The target is an M67 family metallopeptidase from Cohnella.

Target sequence: MSNVMSVKLAQQMNNDLIAACRSRLPQEACGVIYGKKSESGETLIPDGFSLVRNVSSSANDSFAFDRNDWIAACYEAQKNQRHIVGVFHSHPAGTCAPSVRDEQALVPWESYWIVGFAGPHPNTAVFKHTGDEWIPLPLTCVP

Starting minibinder sequence: MEYKILDKKMSRKTLLKFLKEIKKEMEEIGADVNFFREKDEDGDVVVYIFIIDGNKIYILRFIEE

Co-folded model of the target and the binder:
């Protein structure tokens, strides 16, 4: 299980992530989150993201990463001395809660980010997964 | 880029446990570990492990049953 207990998220990064996910509507957006952990490993400090093309045959309600975009994200992280600390996707018509499909496609990441577009305002939620359950990670948006 | 294709079949539960272990072990020695999951042309669910160690990327391939 990841040691991460919370996330310090720059408000501008959250705005940019939501805007990027909105640009893919009505399809699910997906991609990777770059960042680092605090010295204790308990605070996740994201510093950016990259969209990865969604190549799912049912892209409005599922996602699958494009292999070439994924490889490019790995090289970008290496080149800029960044780390991939999570993955994200959006729910074009849903909340930011994890779905059964999300559970079934799980691979172990430090964090799982969901941008939900149901309701009057989009919301971002971040989770870790114990192997048995999703645990929401408190988000602190900082200037 | 160096490839090692293992094509070893594992249950989903066993594979997730193995992925957690290899990520931990590799990161303890300073390597970065990333995962990629896809469905291939034959309908198999495949998980790749990308181990990034300096300028080298090692790729391991597993089939999730």
């Amino acid at each position: 299980m990841s040691n991460v207990m919370s996330v310090k998220l720059a408000q501008q990064m959250n705005n940019d992530l939501i805007a990027a996910c909105r640009s893919r509507l009505p399809q699910e957006a997906c991609g990777v989150i770059y960042g680092k952990k605090s010295e204790s490993g308990e605070t996740l400090i994201p510093d950016g993201f990259s969209l990865v093309r969604n190549v799912s045959s049912s892209a409005n309600d599922s996602f699958a990463f494009d292999r070439n975009d994924w490889i490019a994200a790995c090289y970008e992280a290496q080149k800029n001395q960044r780390h991939i600390v999570g993955v994200f996707h959006s729910h074009p018509a849903g909340t930011c809660a994890p779905s059964v499909r999300d559970e079934q496609a799980l691979v172990p990441w430090e964090s799982y980010w969901i941008v939900g577009f149901a309701g009057p305002h989009p919301n971002t939620a971040v989770f870790k997964h114990t192997g048995d359950e999703w645990i929401p990670l408190p988000l602190t948006c900082v200037p | 880029m160096e490839y090692k294709i293992l094509d070893k079949k594992m249950s989903r539960k066993t594979l997730l446990k193995f992925l957690k272990e290899i990520k931990k072990e590799m990161e303890e020695i300073g390597a970065d570990v990333n995962f990629f999951r896809e469905k291939d042309e034959d309908g198999d669910v495949v998980v790749y492990i990308f181990i990034i160690d300096g300028n080298k990327i090692y790729i391991l391939r597993f089939i999730e049953e």

Every structure and binding outcome described here is computed, not measured.

Introduced into the starting design, the first running best, N34G+F35Y produces a predicted loss in binding. Both positions lie on the binder's second strand, where Asn34 rests against target Trp70, Ile84 and Trp109, and Phe35 against target Val107 and Pro108. Glycine removes a side chain and tyrosine adds a hydroxyl near nonpolar groups. Either could be costly, but the variant's placement is too uncertain to tell.

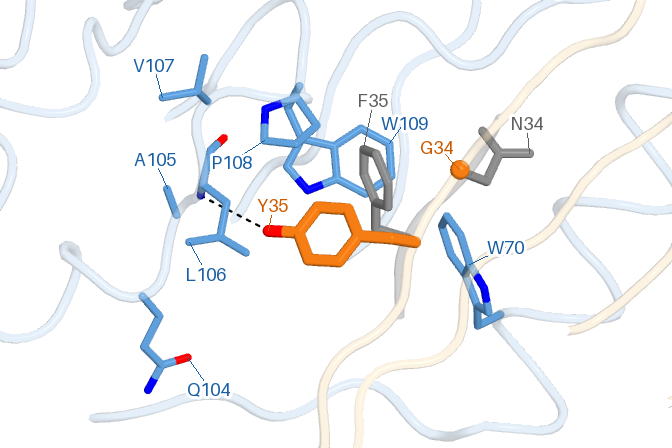
N34G+F35Y near target Trp70, Val107, Pro108 and Trp109, with old side chains gray, new ones orange and target residues blue. These views use one predicted model apiece and draw its polar contacts as dashes; the text goes by what most predictions agree on, which may be fewer bonds.

The D32R+N34L variant of round 2 is predicted to bind about as well as the running best. In a binder loop, Arg32 keeps the hydrogen bond that Asp32 makes to target His83 and adds one to target Gln78. Leu34 touches the same residues as the asparagine. Both sites appear tolerant, but the pair is not retained.

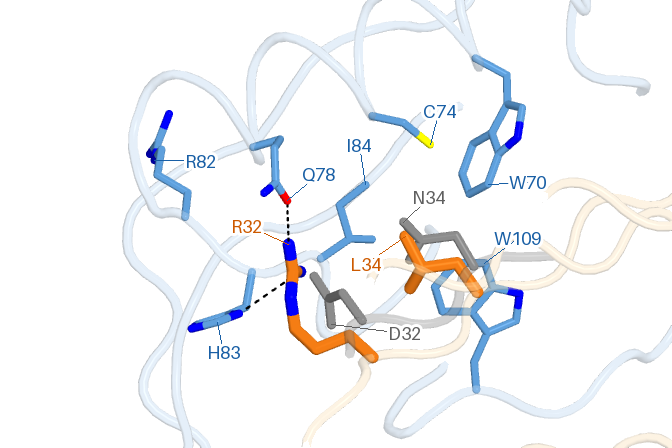
D32R+N34L beside target Trp70, Gln78, His83, Ile84 and Trp109.

In round 3, with R12V+I57T, predicted binding holds steady. Arg12, on the binder's first helix, hydrogen-bonds to the backbone of target Glu103 and Gln104, while Ile57, on the fourth strand, touches target Tyr75. Valine cannot make those bonds, which suggests they are dispensable, although the new pose is unreliable. The running best stands.

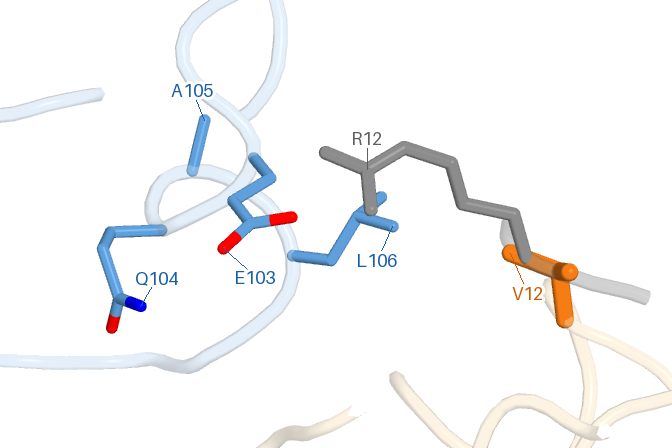
R12V beside target Glu103 and Gln104.

Round 4 introduces R12K+N34Q, which produces no net change in predicted binding and is set aside. Lysine preserves the positive charge near target Gln104, and glutamine extends the amide near target Trp70. Such conservative chemistry fits the outcome, though the new contacts cannot be assigned.

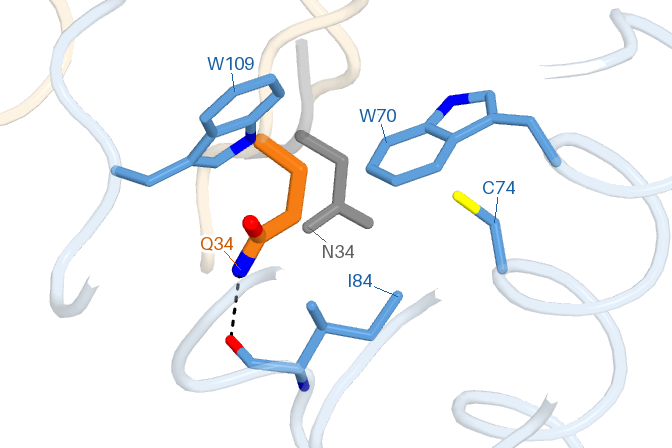
N34Q among target Trp70, Cys74, Ile84 and Trp109.

The F36V+I52L variant of round 5 is predicted to bind less avidly than the running best. The binder's Phe36, on the second strand, covers target Phe65, Asp66, Arg67 and Trp70, and its loop residue Ile52 meets target Gln78. Valine may be too short to fill the phenylalanine's place, but with no dependable pose, neither replacement can be singled out.

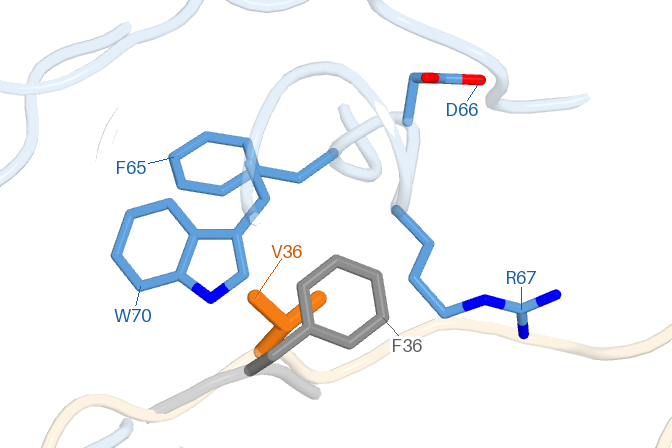
F36V against target Phe65, Asp66, Arg67 and Trp70.

In round 6, with R12L+E38W, predicted binding deteriorates, and the binder's position becomes uncertain. Tryptophan removes the salt bridge between Glu38, on the binder's second strand, and target Arg67. Since other replacements of binder Arg12 appear tolerated, the missing charge pair is the likelier cause.

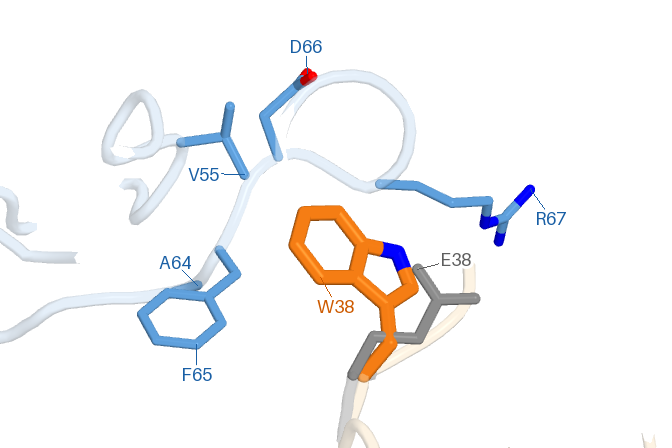
E38W near target Phe65 and Arg67, with the variant overlaid on the earlier design's pose.

Introduced in round 7, F35H+I52H produces a predicted loss in binding. Polar imidazole rings replace the hydrophobic side chains facing target Val107 and Pro108 at one site and Gln78 at the other. Poorer nonpolar packing is plausible, but no clear binding mode emerges to confirm it.

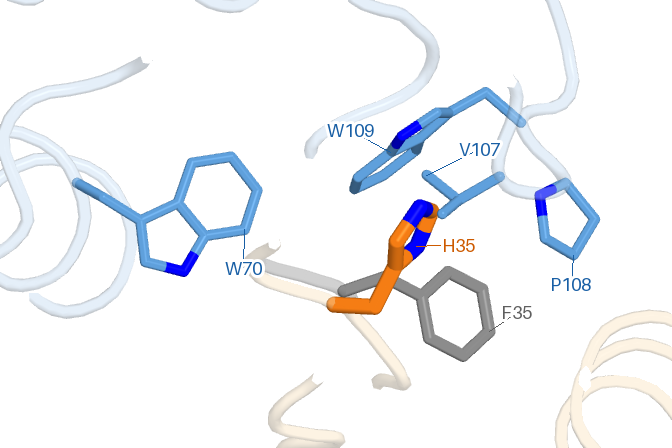
F35H near target Val107 and Pro108, superimposed on the earlier design's pose.

The M1L+F36R variant of round 8 is expected to bind less avidly than the running best. The binder's Met1 only grazes target Tyr75, so suspicion falls on position 36. Arginine there would bring a positive charge close to target Arg67 and suit the neighbouring aromatic rings less well, though its actual placement is unresolved.

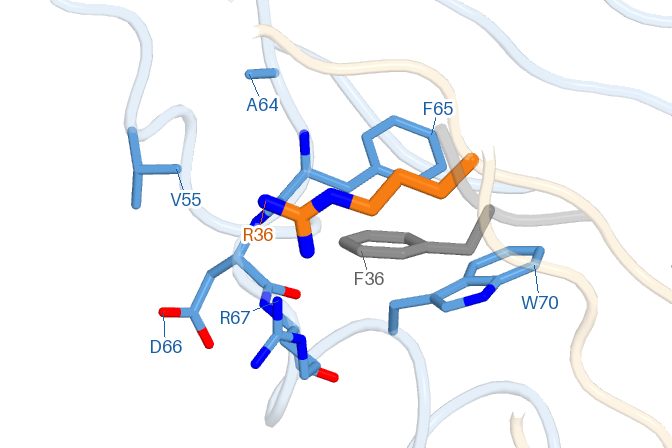
F36R beside target Phe65, Arg67 and Trp70.

In round 9, with K20E+E38L, predicted binding declines. Glutamate reverses the charge of Lys20, which leans from the binder's first helix onto target Pro108, and leucine cannot pair with target Arg67. The modelled complex is uncertain, but the result again fits a need for the Glu38 salt bridge.

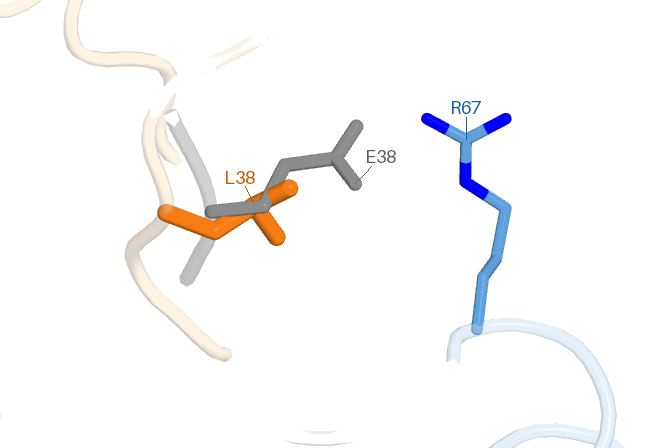
E38L near target Arg67, with the variant laid onto the earlier design's pose.

Round 10 introduces F36W+E38T, which produces a predicted loss in binding and no trustworthy pose. Tryptophan may crowd the site between target Phe65 and Trp70, while threonine is short and uncharged and cannot form the salt bridge to target Arg67. Either effect could account for the result.

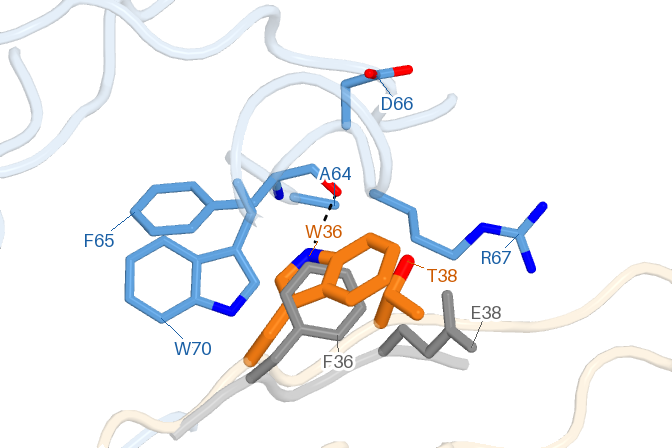
F36W+E38T near target Phe65, Arg67 and Trp70.

The F36L+I52V variant of round 11 is predicted to bind more avidly, and it becomes the running best. The binder's Leu36 retains contact with target Phe65, Arg67 and Trp70 but leaves Asp66, and Val52 still meets target Gln78. Binder Tyr48 now packs against Arg67 and Trp70, while binder Arg12, Asn34 and Phe50 give up packing with target Gln104, Trp70 and Ile71, respectively. The smaller hydrophobic side chains may let the sheet settle differently, but their contributions cannot be separated.

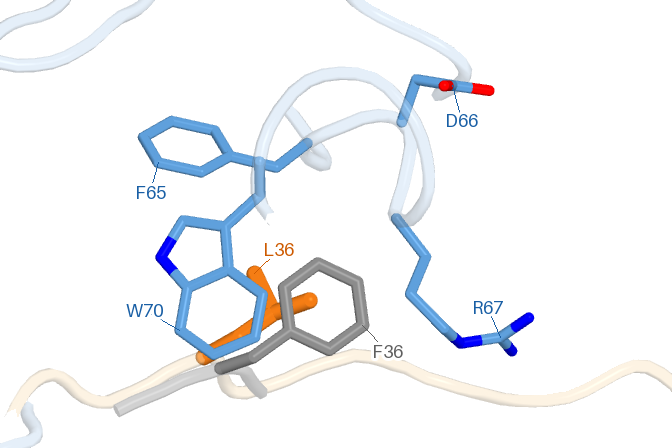
F36L against target Phe65, Arg67 and Trp70.

In round 12, with M1F+R37F, predicted binding deteriorates sharply versus the new running best. The binder's Met1 now rests on target Tyr75, and its Arg37, on the second strand, lies along target Ala105 and Val107. Rigid rings may fit poorly where these flexible chains sit, although the variant cannot be placed well enough to locate the problem.

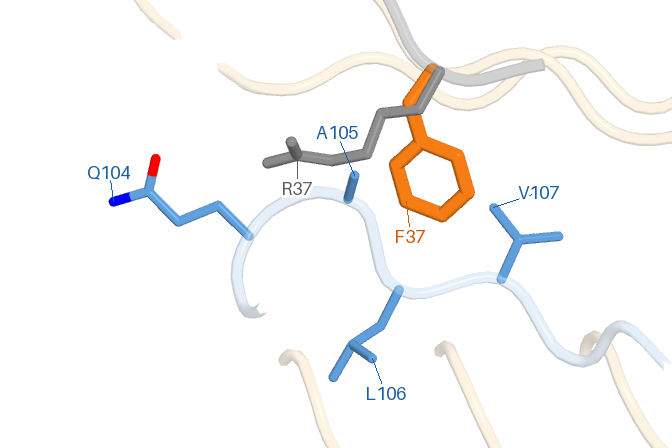
R37F near target Ala105 and Val107.

Introduced in round 13, D32N+E38L produces a predicted loss in binding. The binder's Asn32 loses the hydrogen bond to target His83, and Leu38 merely brushes target Phe65 and Arg67 in place of the salt bridge. Binder Leu36 also slips off Arg67. Two polar anchors disappear together, and both may contribute.

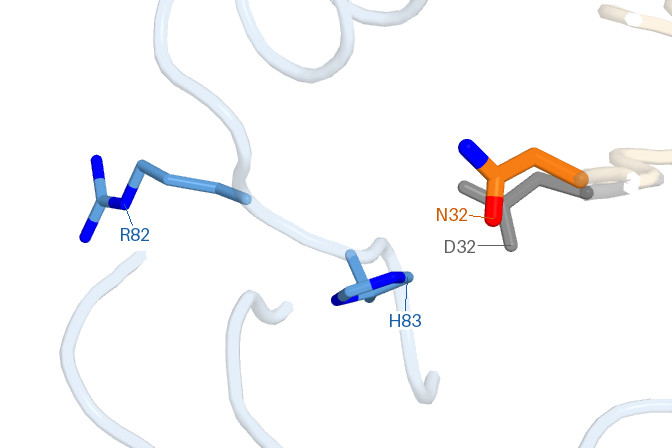
D32N beside target Arg82 and His83.

The D32S+L36S variant of round 14 is expected to bind less avidly than the running best. Serine may be too short to reach target His83 from position 32, and at 36 it offers little nonpolar surface to target Phe65 and Trp70. Both explanations are tentative because the pose is poorly defined.

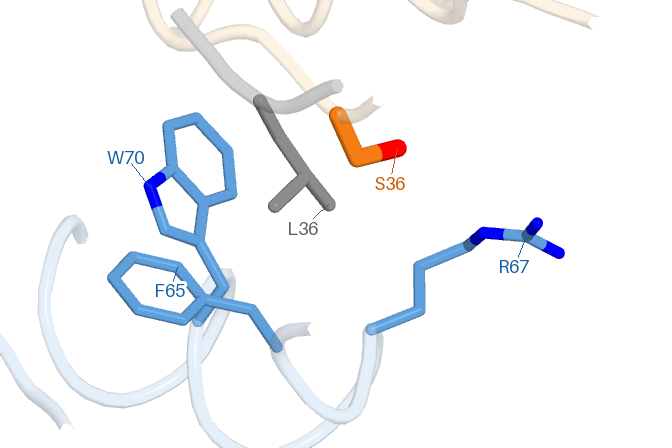
L36S near target Phe65, Arg67 and Trp70.

In round 15, with R37P+I57L, predicted binding improves greatly, and the variant becomes the running best. The binder's Pro37 keeps target Val107 and exchanges Ala105 for Glu103 and Gln104, whereas Leu57 leaves target Tyr75 and only skims Trp70. On the binder's first helix, Arg12 gains contact with target Leu106 and Leu16 with Val107, while Glu27 no longer sits near the like-charged target Glu110. Binder Met1 reaches target Ile71, though Asn34 loses target Ile84 and Leu36 loses Arg67. The compact proline may let the helix approach more closely, but its effect is not isolated from that of I57L.

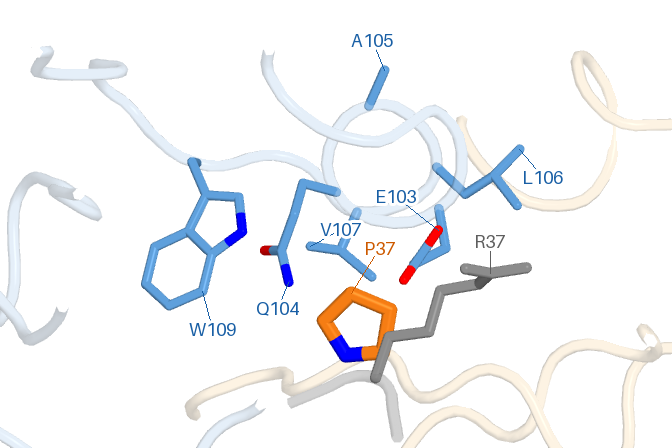
R37P against target Glu103, Gln104 and Val107.

Round 16 introduces K20R+V45I, which produces no net change in predicted binding. The binder's Arg20 stays on target Pro108 and also reaches the target's Met1. On the third strand, Ile45 keeps target Leu106 but loses Glu103, as does binder Lys39. Gains and losses may cancel, and the pair is not retained.

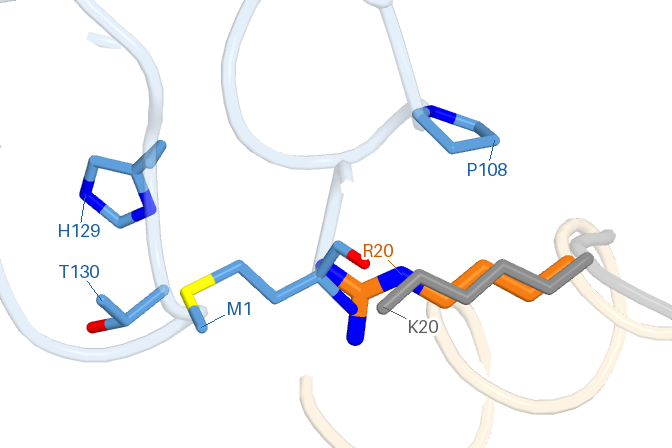
K20R near target Met1 and Pro108.

The K20R+F35Y variant of round 17 is predicted to bind far less avidly than the running best. The binder's Arg20 still touches target Pro108, and Tyr35 touches Val107 and Pro108 as the phenylalanine does. However, binder Lys23 loses its salt bridge to target Glu110, and binder Lys39 loses target Glu103. Because K20R appears tolerated in round 16, the tyrosine hydroxyl is the likelier cause, although its own contacts do not explain so large a drop.

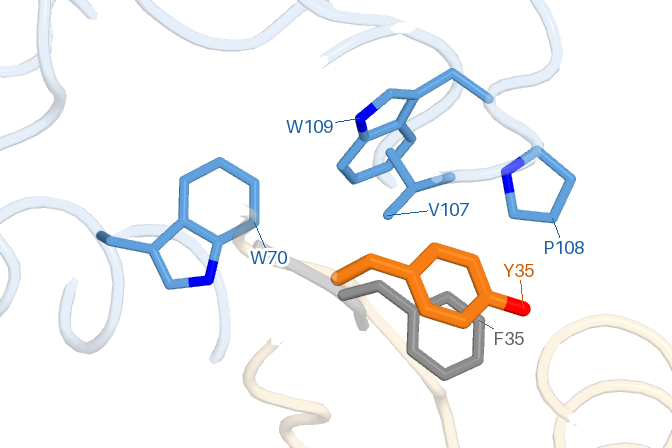
F35Y beside target Trp70, Val107, Pro108 and Trp109.

The best design overall is that of round 15, carrying F36L+I52V+R37P+I57L. It has a confidently modelled interface and is predicted to bind far better than the starting design.

Final sequence: MEYKILDKKMSRKTLLKFLKEIKKEMEEIGADVNFLPEKDEDGDVVVYIFIVDGNKLYILRFIEE

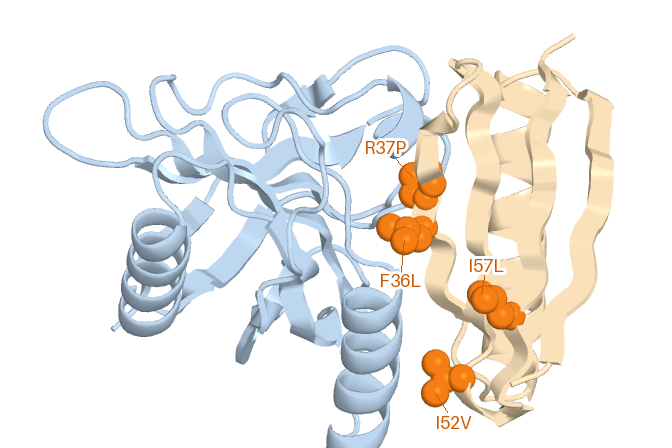
The final complex, with the target pale blue, the binder pale orange and side chains that differ from the start as orange spheres.

The predictions favor a binder that covers two hydrophobic areas of this target. The loop at Val107 and Pro108 takes nonpolar side chains from binder Leu16, Leu19, Phe35, Pro37 and Val47. Phenylalanine is preferred at 35, and compact proline at 37. The helix bearing target Trp70, Ile71, Cys74 and Tyr75 takes binder Leu36, Tyr48, Phe50 and Val52, with a medium-sized aliphatic residue favored at 36 and a small one at 52. Polar anchors surround these areas: binder Glu38 pairs with target Arg67, Lys23 pairs with Glu110, and Asp32 hydrogen-bonds to His83. Binder positions 12 and 34 appear more permissive.

The predictions argue against removing the acid at 38, placing polar rings at 35 or phenylalanine at 37, and using very small, charged or oversized residues at 36. Because every round changes two residues, these preferences are inferred from pairs and are firmest where several variants agree.